The target is a PaaI family thioesterase from a Euryarchaeota archaeon: MASPPGPLALENDPRNPCIGCGPDHPTGLRLAFRREGDIVTTTFVASGRFQGWPERLHSGILYLAMLETANWTVYGLRGRVGVPVRTGALDAKRWIATGETLVLRGRLTSSAVDSAKAEIEAADEQGNVVAMLERDYEFLGRDAFLKRMGYETVPAALADALPE

The starting design is an 85-residue minibinder: PMGGLKYLFEIDPKLRFYRAQDLLDSLIKRLARGEGTDEDVRRGERAIRIAEKYAPYMSDEDRRDLERLIRIFRRLAREYRRRKQ

The two are predicted to dock like this:
């Protein structure tokens, strides 16, 4: 019997330099993701340090959070890094006040051997959807990935995320 | 994303399935390009066994995808063996 003890934290390298998910990034979002069944989630607080218009979350920061959620959705549900090939528009339904807490949830709307599509929802604490985003990914073999990214060798942080 | 999923790969049957399927697909591509080896064939057969072990946790669509890959792999493995004889 599988033991579903609730959401499982997705591991992250503390040296991860990512502005979205780096756990020790000095100024980043520090998003931490969990997996619950076929959904990947994170909690995002619209801190005042991320404001654009006065007392409003900068929409680019919301987009960053949702893009990061899309990446982690593919990674957490497929076990490998997808390369984005299409990013949809941010469908923002209202302004987010600084201090608001959002729950970002990602799911796969399709999954094939070489590709995946993710849909991300941001919801407020009342459960109202306040933004939506779609993103499409391809899964590349190691050599194609290195060429696409311009890496000479696989970065150590990605070694477990790329196929041979 | 950066970092390992090693804890989840230890406990999550779906990720074990996908890892095995992804390896099988990569070996199919190597065989199809004429780059296969005896070890690639053995690794592919092991990947099939692992994927089949965890297939009961997967959707019907995932299982159909695996069946298609197995058929392709077995055809390519037979062709590889004939060329070696």
């Amino acid at each position: 019997m599988a033991s579903p003890p609730g959401p499982l934290a997705l591991e992250n390298d503390p040296r991860n330099p990512c502005i979205g998910c780096g756990p020790d990034h000095p100024t980043g979002l520090r998003l931490a993701f969990r997996r619950e069944g076929d959904i990947v989630t994170t909690t995002f607080v619209a801190s005042g340090r991320f404001q654009g218009w006065p007392e409003r979350l900068h929409s680019g920061i919301l987009y960053l959070a949702m893009l990061e959620t899309a990446n982690w959705t593919v990674y957490g549900l497929r076990g490998r890094v997808g390369v984005p090939v299409r990013t949809g528009a941010l469908d923002a339904k209202r302004w987010i006040a600084t201090g608001e807490t959002l729950v970002l949830r990602g799911r796969l709307t399709s999954s094939a051997v070489d590709s995946a599509k993710a849909e991300i929802e941001a919801a407020d604490e009342q459960g109202n959807v306040v933004a939506m985003l779609e993103r499409d990914y391809e899964f590349l073999g190691r050599d194609a990935f290195l060429k696409r990214m311009g890496y000479e060798t696989v970065p150590a942080a990605l070694a477990d995320a790329l196929p041979e | 994303p950066m970092g390992g999923l090693k804890y989840l790969f230890e406990i999550d049957p779906k990720l074990r399935f996908y890892r095995a399927q992804d390896l099988l697909d990569s070996l199919i591509k190597r065989l199809a390009r004429g780059e296969g080896t005896d070890e690639d064939v053995r690794r592919g057969e092991r990947a099939i066994r692992i994927a089949e072990k965890y297939a009961p946790y997967m959707s019907d669509e995932d299982r159909r995808d695996l069946e298609r890959l197995i058929r392709i792999f077995r055809r390519l493995a037979r062709e590889y063996r004939r060329r070696k004889q």

The site includes the target's helical stretch from Tyr75 to Arg78, nearby strands, and loops bearing Leu8, Arg80, Val113, Asp114 and Glu164. The binder meets it mainly through its N-terminal tail and first two helices. All structures and effects here are predictions from models, untested by experiment. Each variant makes swaps in the incumbent, the best binder so far.

## Variant 1: positions 8 and 69

The swaps are leucine 8 to serine and leucine 69 to methionine. Binder Leu8, in helix 1, rests against the target's own Leu8, while Leu69 in helix 4 grazes target Val113. Predicted affinity decreases. No reliable binding arrangement emerges, possibly because a hydrophobic contact is gone.

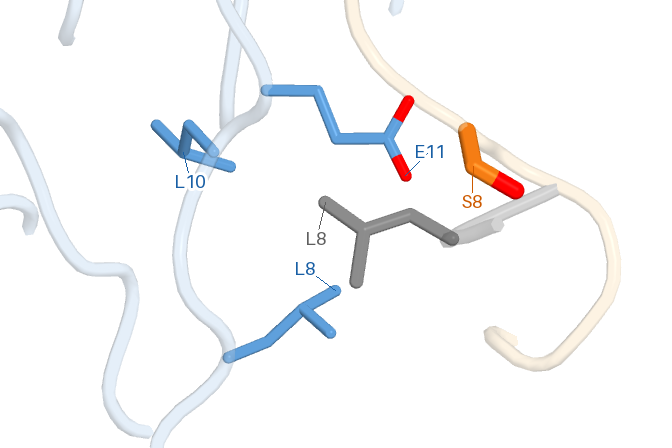
Leucine 8 to serine, with the old side chain gray, the new one orange, and target Leu8, Leu10 and Glu11 blue. In every panel, a dashed line is a polar contact in that particular model; the text goes by what most predictions agree on, which may be fewer bonds.

## Variant 2: the tail

This variant takes proline 1 to serine and methionine 2 to lysine. The proline touches target Asn71, Trp72 and Tyr75; the methionine touches Asn16, Pro17, Ala157 and Leu158. Predicted affinity holds about steady. The binder shifts and sheds these contacts, suggesting they are dispensable.

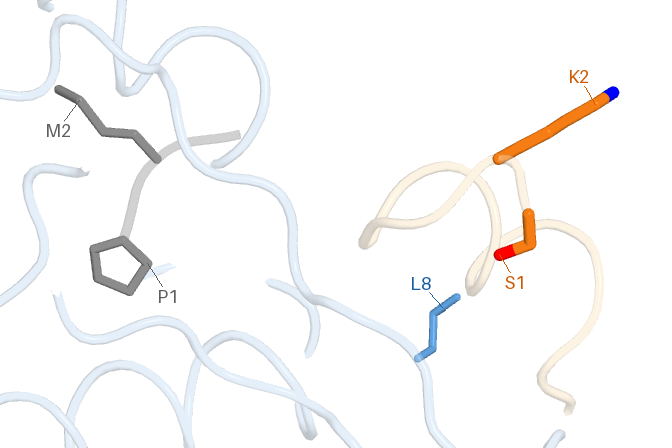
Proline 1 to serine and methionine 2 to lysine near target Leu8, with the old binder overlaid on the new pose.

## Variant 3: tail and helix 2

Methionine 2 to histidine accompanies three helix 2 swaps: leucine 15 to tryptophan, aspartate 25 to alanine and lysine 29 to asparagine. Those three residues meet target Arg78, Val113 and Asp114, respectively. Predicted affinity falls sharply. The binder's placement is uncertain, so contacts cannot identify the cause.

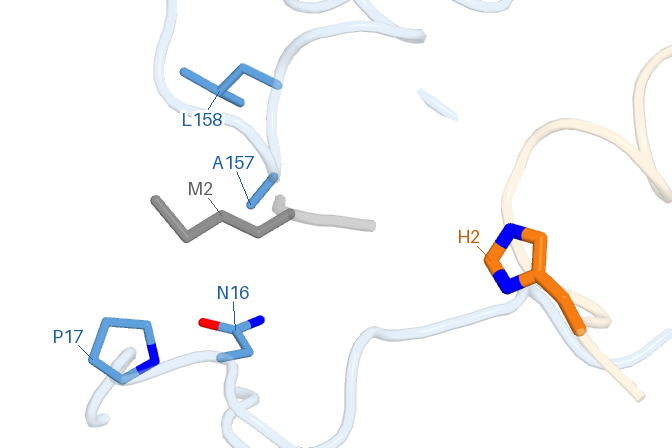
Methionine 2 to histidine, overlaid on the earlier pose beside target Asn16, Pro17, Ala157 and Leu158.

## Variant 4: two arginines

Next come tyrosine 7 to arginine and lysine 14 to arginine. The tyrosine, in helix 1, brushes target Glu11; the lysine, in helix 2, forms a salt bridge with target Asp38. Predicted affinity hardly moves. Arg14 keeps the bridge, so either positive side chain seems to serve.

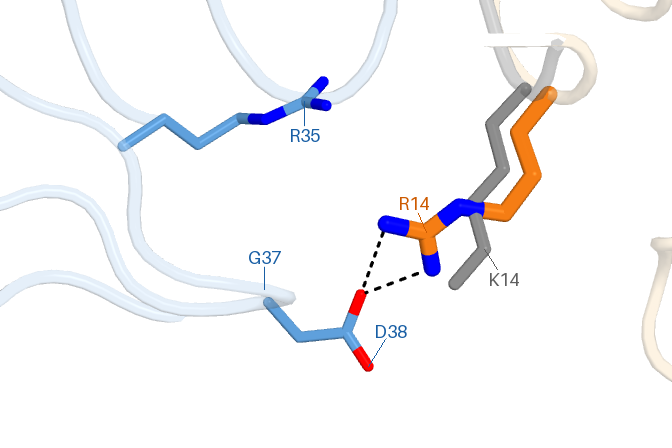
Lysine 14 to arginine, with target Arg35 and Asp38.

## Variant 5: positions 25 and 26

Helix 2 receives aspartate 25 to asparagine and serine 26 to alanine. The aspartate lies against target Val113, near the likewise negative Asp114; the serine has no lasting partner. Predicted affinity increases, making this the incumbent. Asn25 keeps the Val113 contact and hydrogen-bonds to Asp114, while Ala26 skims target Glu164. Relief of charge repulsion is plausible, though neither swap is tested alone.

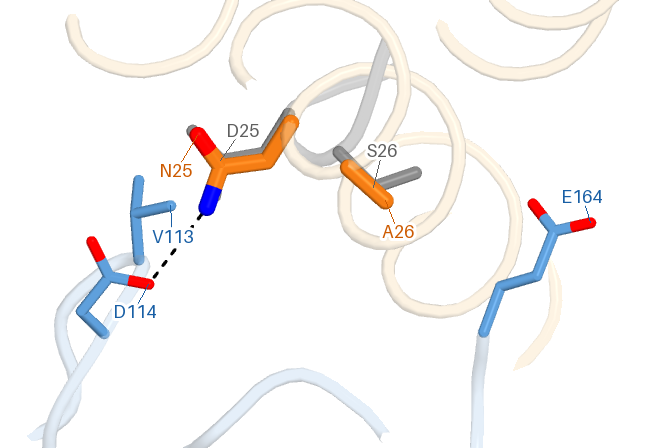
Aspartate 25 to asparagine and serine 26 to alanine, with target Val113, Asp114 and Glu164.

## Variant 6: positions 5 and 25

Leucine 5 to glutamate changes a helix 1 residue nestled against target Tyr75 and Gly79; asparagine 25 to leucine changes the partner of target Asp114. Predicted affinity drops steeply. The binder shifts, and Glu5 hydrogen-bonds to Tyr75 but sits beside target Asp160, which probably repels it. Asp114 loses both its hydrogen bond and its bridge to binder Lys29.

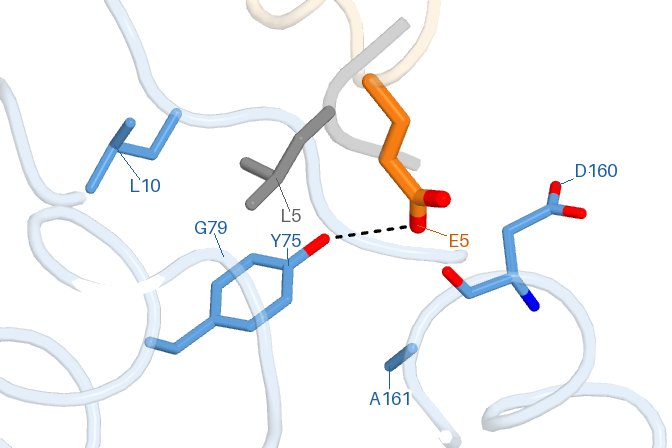
Leucine 5 to glutamate, with target Tyr75, Gly79 and Asp160.

## Variant 7: four helices

The swaps are phenylalanine 9 to asparagine, asparagine 25 to histidine, arginine 43 to methionine and aspartate 65 to glutamate. The old residues meet target Gly79, Asp114, Glu164 and Val113, respectively. There is a large decrease in predicted affinity. Asn9 and Met43 disengage, while His25 and Glu65 touch Val113. Lost polar bonds to Asp114 and Glu164 may contribute.

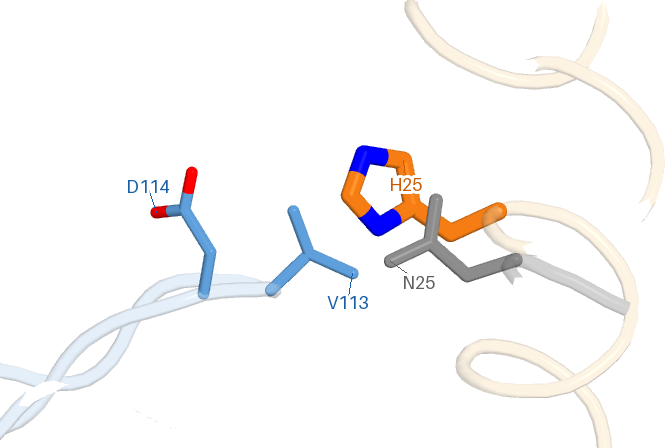
Asparagine 25 to histidine, with target Val113 and Asp114.

## Variant 8: positions 7 and 14

Tyrosine 7 to phenylalanine removes a hydroxyl from a residue touching target Glu11, and lysine 14 to serine replaces the partner of target Asp38. Predicted affinity decreases greatly, with no dependable pose. Since arginine is tolerated at 14, the missing charge is a reasonable suspect.

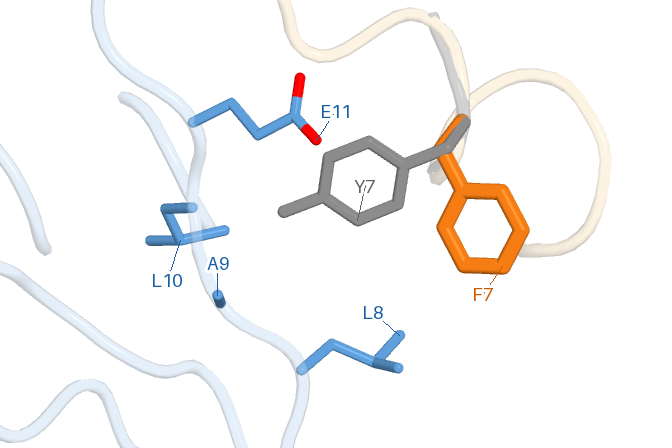
Tyrosine 7 to phenylalanine, with target Leu8 through Glu11.

## Variant 9: mostly helix 1

This set combines leucine 5 to glutamine, tyrosine 7 to phenylalanine, leucine 8 to alanine and glutamine 21 to lysine. The leucines cover target Tyr75, Gly79, Leu8 and Leu10; the tyrosine meets Glu11, and the glutamine grazes Val113. Predicted affinity plunges. The binder cannot be placed reliably, perhaps because helix 1 loses much of its hydrophobic face.

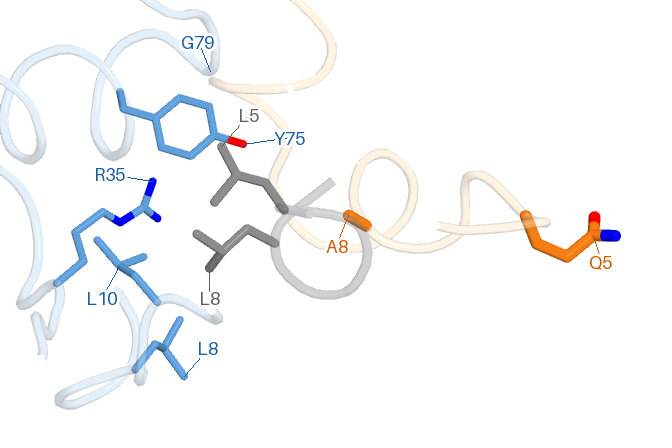
Leucine 5 to glutamine and leucine 8 to alanine, overlaid on the earlier pose near target Leu8, Leu10 and Tyr75.

## Variant 10: positions 2 and 7

Methionine 2 to phenylalanine comes with tyrosine 7 to leucine. The methionine's contacts include target Asp13, Asn16 and Leu158; the tyrosine's is Glu11. Predicted affinity is essentially unchanged. Phe2 settles against target Tyr75, Val81 and Leu158, apparently an even trade, while Leu7 finds no stable partner.

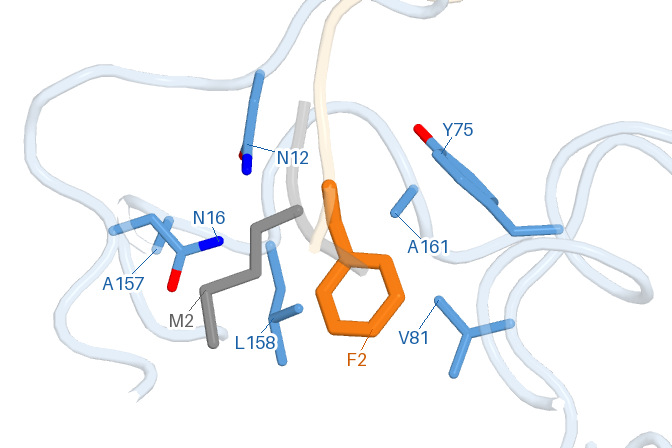
Methionine 2 to phenylalanine, with target Tyr75, Val81 and Leu158.

## Variant 11: positions 4 and 62

The swaps are glycine 4 to serine, in the tail near target Glu11, Tyr75 and Asp160, and aspartate 62 to glutamate, in helix 4 near target Ser111. Predicted affinity rises, and both stay in the new incumbent. Like the old residues, the new ones make only glancing contact, leaving the gain largely unexplained. Elsewhere, binder Leu5 reaches target Ala161.

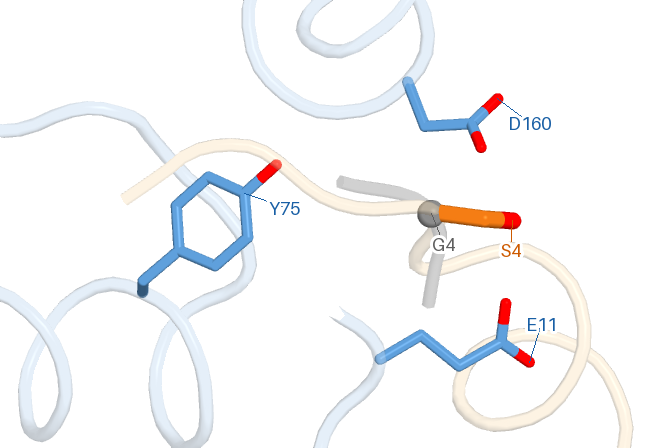
Glycine 4 to serine, with target Glu11, Tyr75 and Asp160.

## Variant 12: from tail to helix 4

Here the swaps are methionine 2 to lysine, isoleucine 11 to threonine, glutamine 21 to threonine and aspartate 65 to glutamate. The methionine lies against target Asp13, Asn16, Ala157 and Leu158, the isoleucine skims target Leu8, and the other two border Val113.

Predicted affinity increases, and this variant takes over. Glu65 touches target Ala112 and Val113 and hydrogen-bonds to the latter's backbone. The tail's tip lets go, while binder Gly3 bonds backbone to backbone with target Glu11. Glutamate's longer reach may help, but it is not isolated, and it does not rescue variant 7.

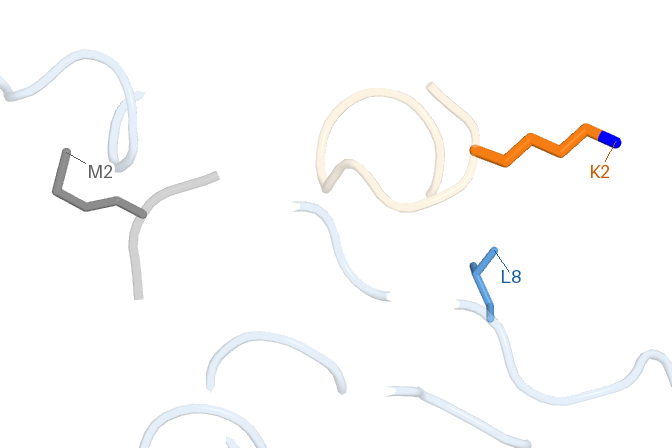
Methionine 2 to lysine near target Leu8, with the old binder overlaid on the new pose.

## Variant 13: positions 9, 18 and 22

Phenylalanine 9 to alanine alters a contact with target Gly79 and Asp160. In helix 2, tyrosine 18 to phenylalanine alters one with Arg78 and Ser111, and aspartate 22 to asparagine neutralizes the partner of target Arg78 and Arg80. Predicted affinity falls a long way. Ala9 loses contact, Phe18 retains Arg78, and Asn22 hydrogen-bonds to Arg80, probably a poor substitute for the salt bridges.

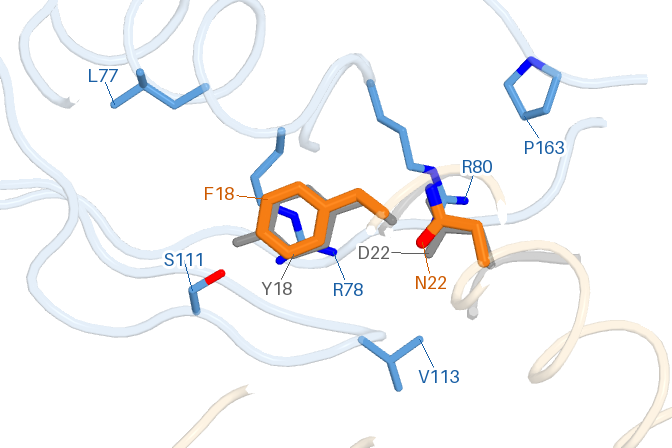
Aspartate 22 to asparagine and tyrosine 18 to phenylalanine, with target Arg78, Arg80 and Ser111.

## Variant 14: positions 1, 9 and 54

This variant takes proline 1 to serine, phenylalanine 9 to leucine and tyrosine 54 to phenylalanine. The proline brushes target Glu11, Phe9 meets target Gly79 and Asp160, and the tyrosine sits off the interface in helix 3.

Predicted affinity goes up, giving a new incumbent. Ser1 hydrogen-bonds to Glu11, Leu9 keeps Asp160, and binder Arg19 reaches target Pro163 and the Gly79 backbone. The added hydrogen bonds may account for the gain.

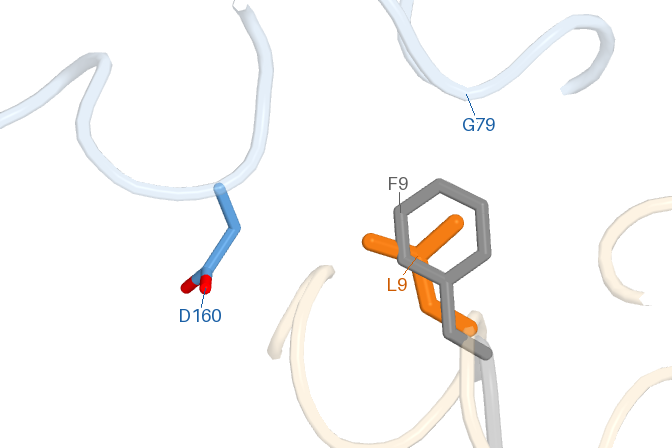
Phenylalanine 9 to leucine, with target Gly79 and Asp160.

## Variant 15: positions 8 and 22

Leucine 8 to alanine shortens the side chain facing target Leu8; aspartate 22 to glycine removes the one bridging target Arg78 and Arg80. Predicted affinity decreases sharply. Ala8 still touches Leu8, but the bridges vanish and the binder shifts. Lost charge is a likely factor, and flexible glycine may also loosen helix 2.

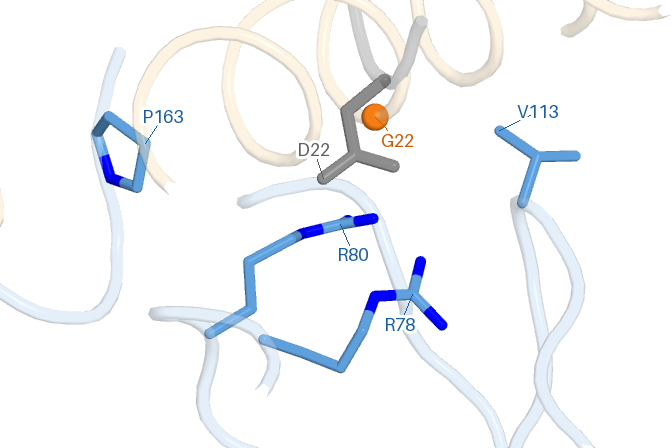
Aspartate 22 to glycine, with target Arg78 and Arg80.

## Variant 16: positions 1, 62 and 65

The swaps are serine 1 to tyrosine, glutamate 62 to proline and glutamate 65 to valine. Ser1 and Glu65 hydrogen-bond to target Glu11 and Val113, respectively, while Glu62 grazes Ser111. The result is much lower predicted affinity. Tyr1 bonds to the backbone of target Ala9, but Pro62 disengages and Val65 only skims Val113. Valine's side chain cannot hydrogen-bond, and proline may distort helix 4.

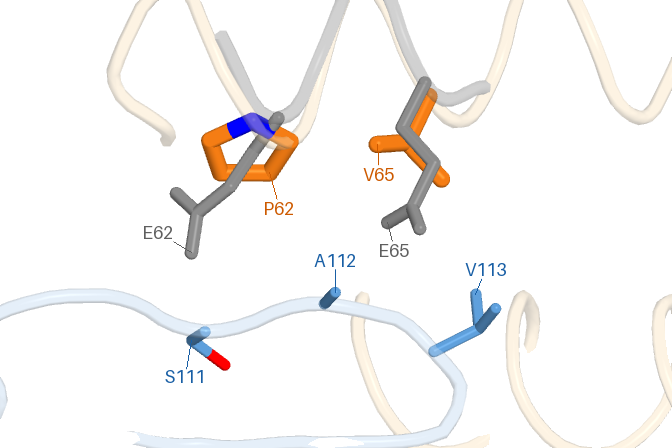
Glutamate 65 to valine and glutamate 62 to proline, with target Ser111, Ala112 and Val113.

## Variant 17: positions 5 and 22

Leucine 5 to phenylalanine enlarges the residue among target Tyr75, Gly79, Asp160 and Ala161; aspartate 22 to leucine replaces the acid facing Arg78 and Arg80. Predicted affinity drops heavily. In a shifted pose, Phe5 meets target Leu8, Leu10, Tyr75 and Gly76, and Leu22 meets Arg80, Asp114 and Phe139. The new packing apparently cannot replace the lost salt bridges and tail hydrogen bonds.

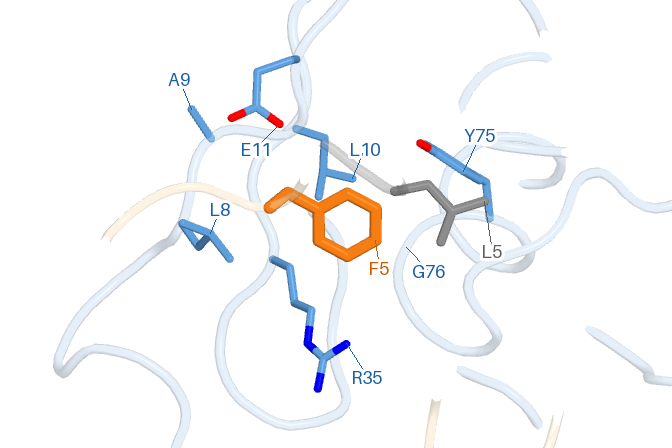
Leucine 5 to phenylalanine near target Leu8, Leu10 and Tyr75, with the old binder overlaid on the new pose.

## What this target wants

Variant 14 is the best overall, with a confidently modelled interface and predicted affinity far above the start. It combines the swaps of variants 5, 11, 12 and 14: SKGSLKYLLETDPKLRFYRATDLLNALIKRLARGEGTDEDVRRGERAIRIAEKFAPYMSDEERRELERLIRIFRRLAREYRRRKQ

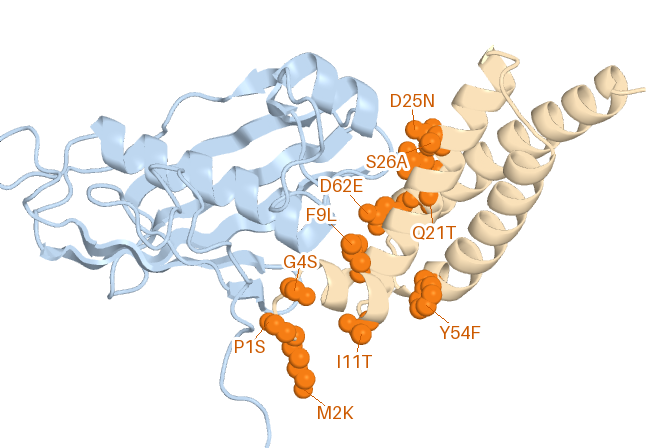
The final complex, with the target pale blue, the binder pale orange, and side chains that differ from the start as orange spheres.

Because swaps come in groups, single-position preferences remain inferences. The predictions favor matched charges, most consistently binder Asp22 against target Arg78 and Arg80. They also favor lysine or arginine at 14 for target Asp38, and neutral, hydrogen-bonding asparagine at 25 for Asp114. Binder Asp12, Lys29 and Arg43 retain bridges to target Arg35, Asp114 and Glu164, respectively.

For packing, the favored binder keeps leucines at 5 and 8 against target Tyr75 and Leu8, with Leu15 and Tyr18 along target Arg78. Glutamate at 65 reaches the target's Val113 backbone, and Ser1 and Gly3 hold target Glu11. Positions 2 and 7 accept varied side chains.

The predictions argue against removing the charge at 14 or 22, putting small or polar residues at 5 or 8, giving up the bonds to target Asp114, and introducing glycine or proline into the contacting helices.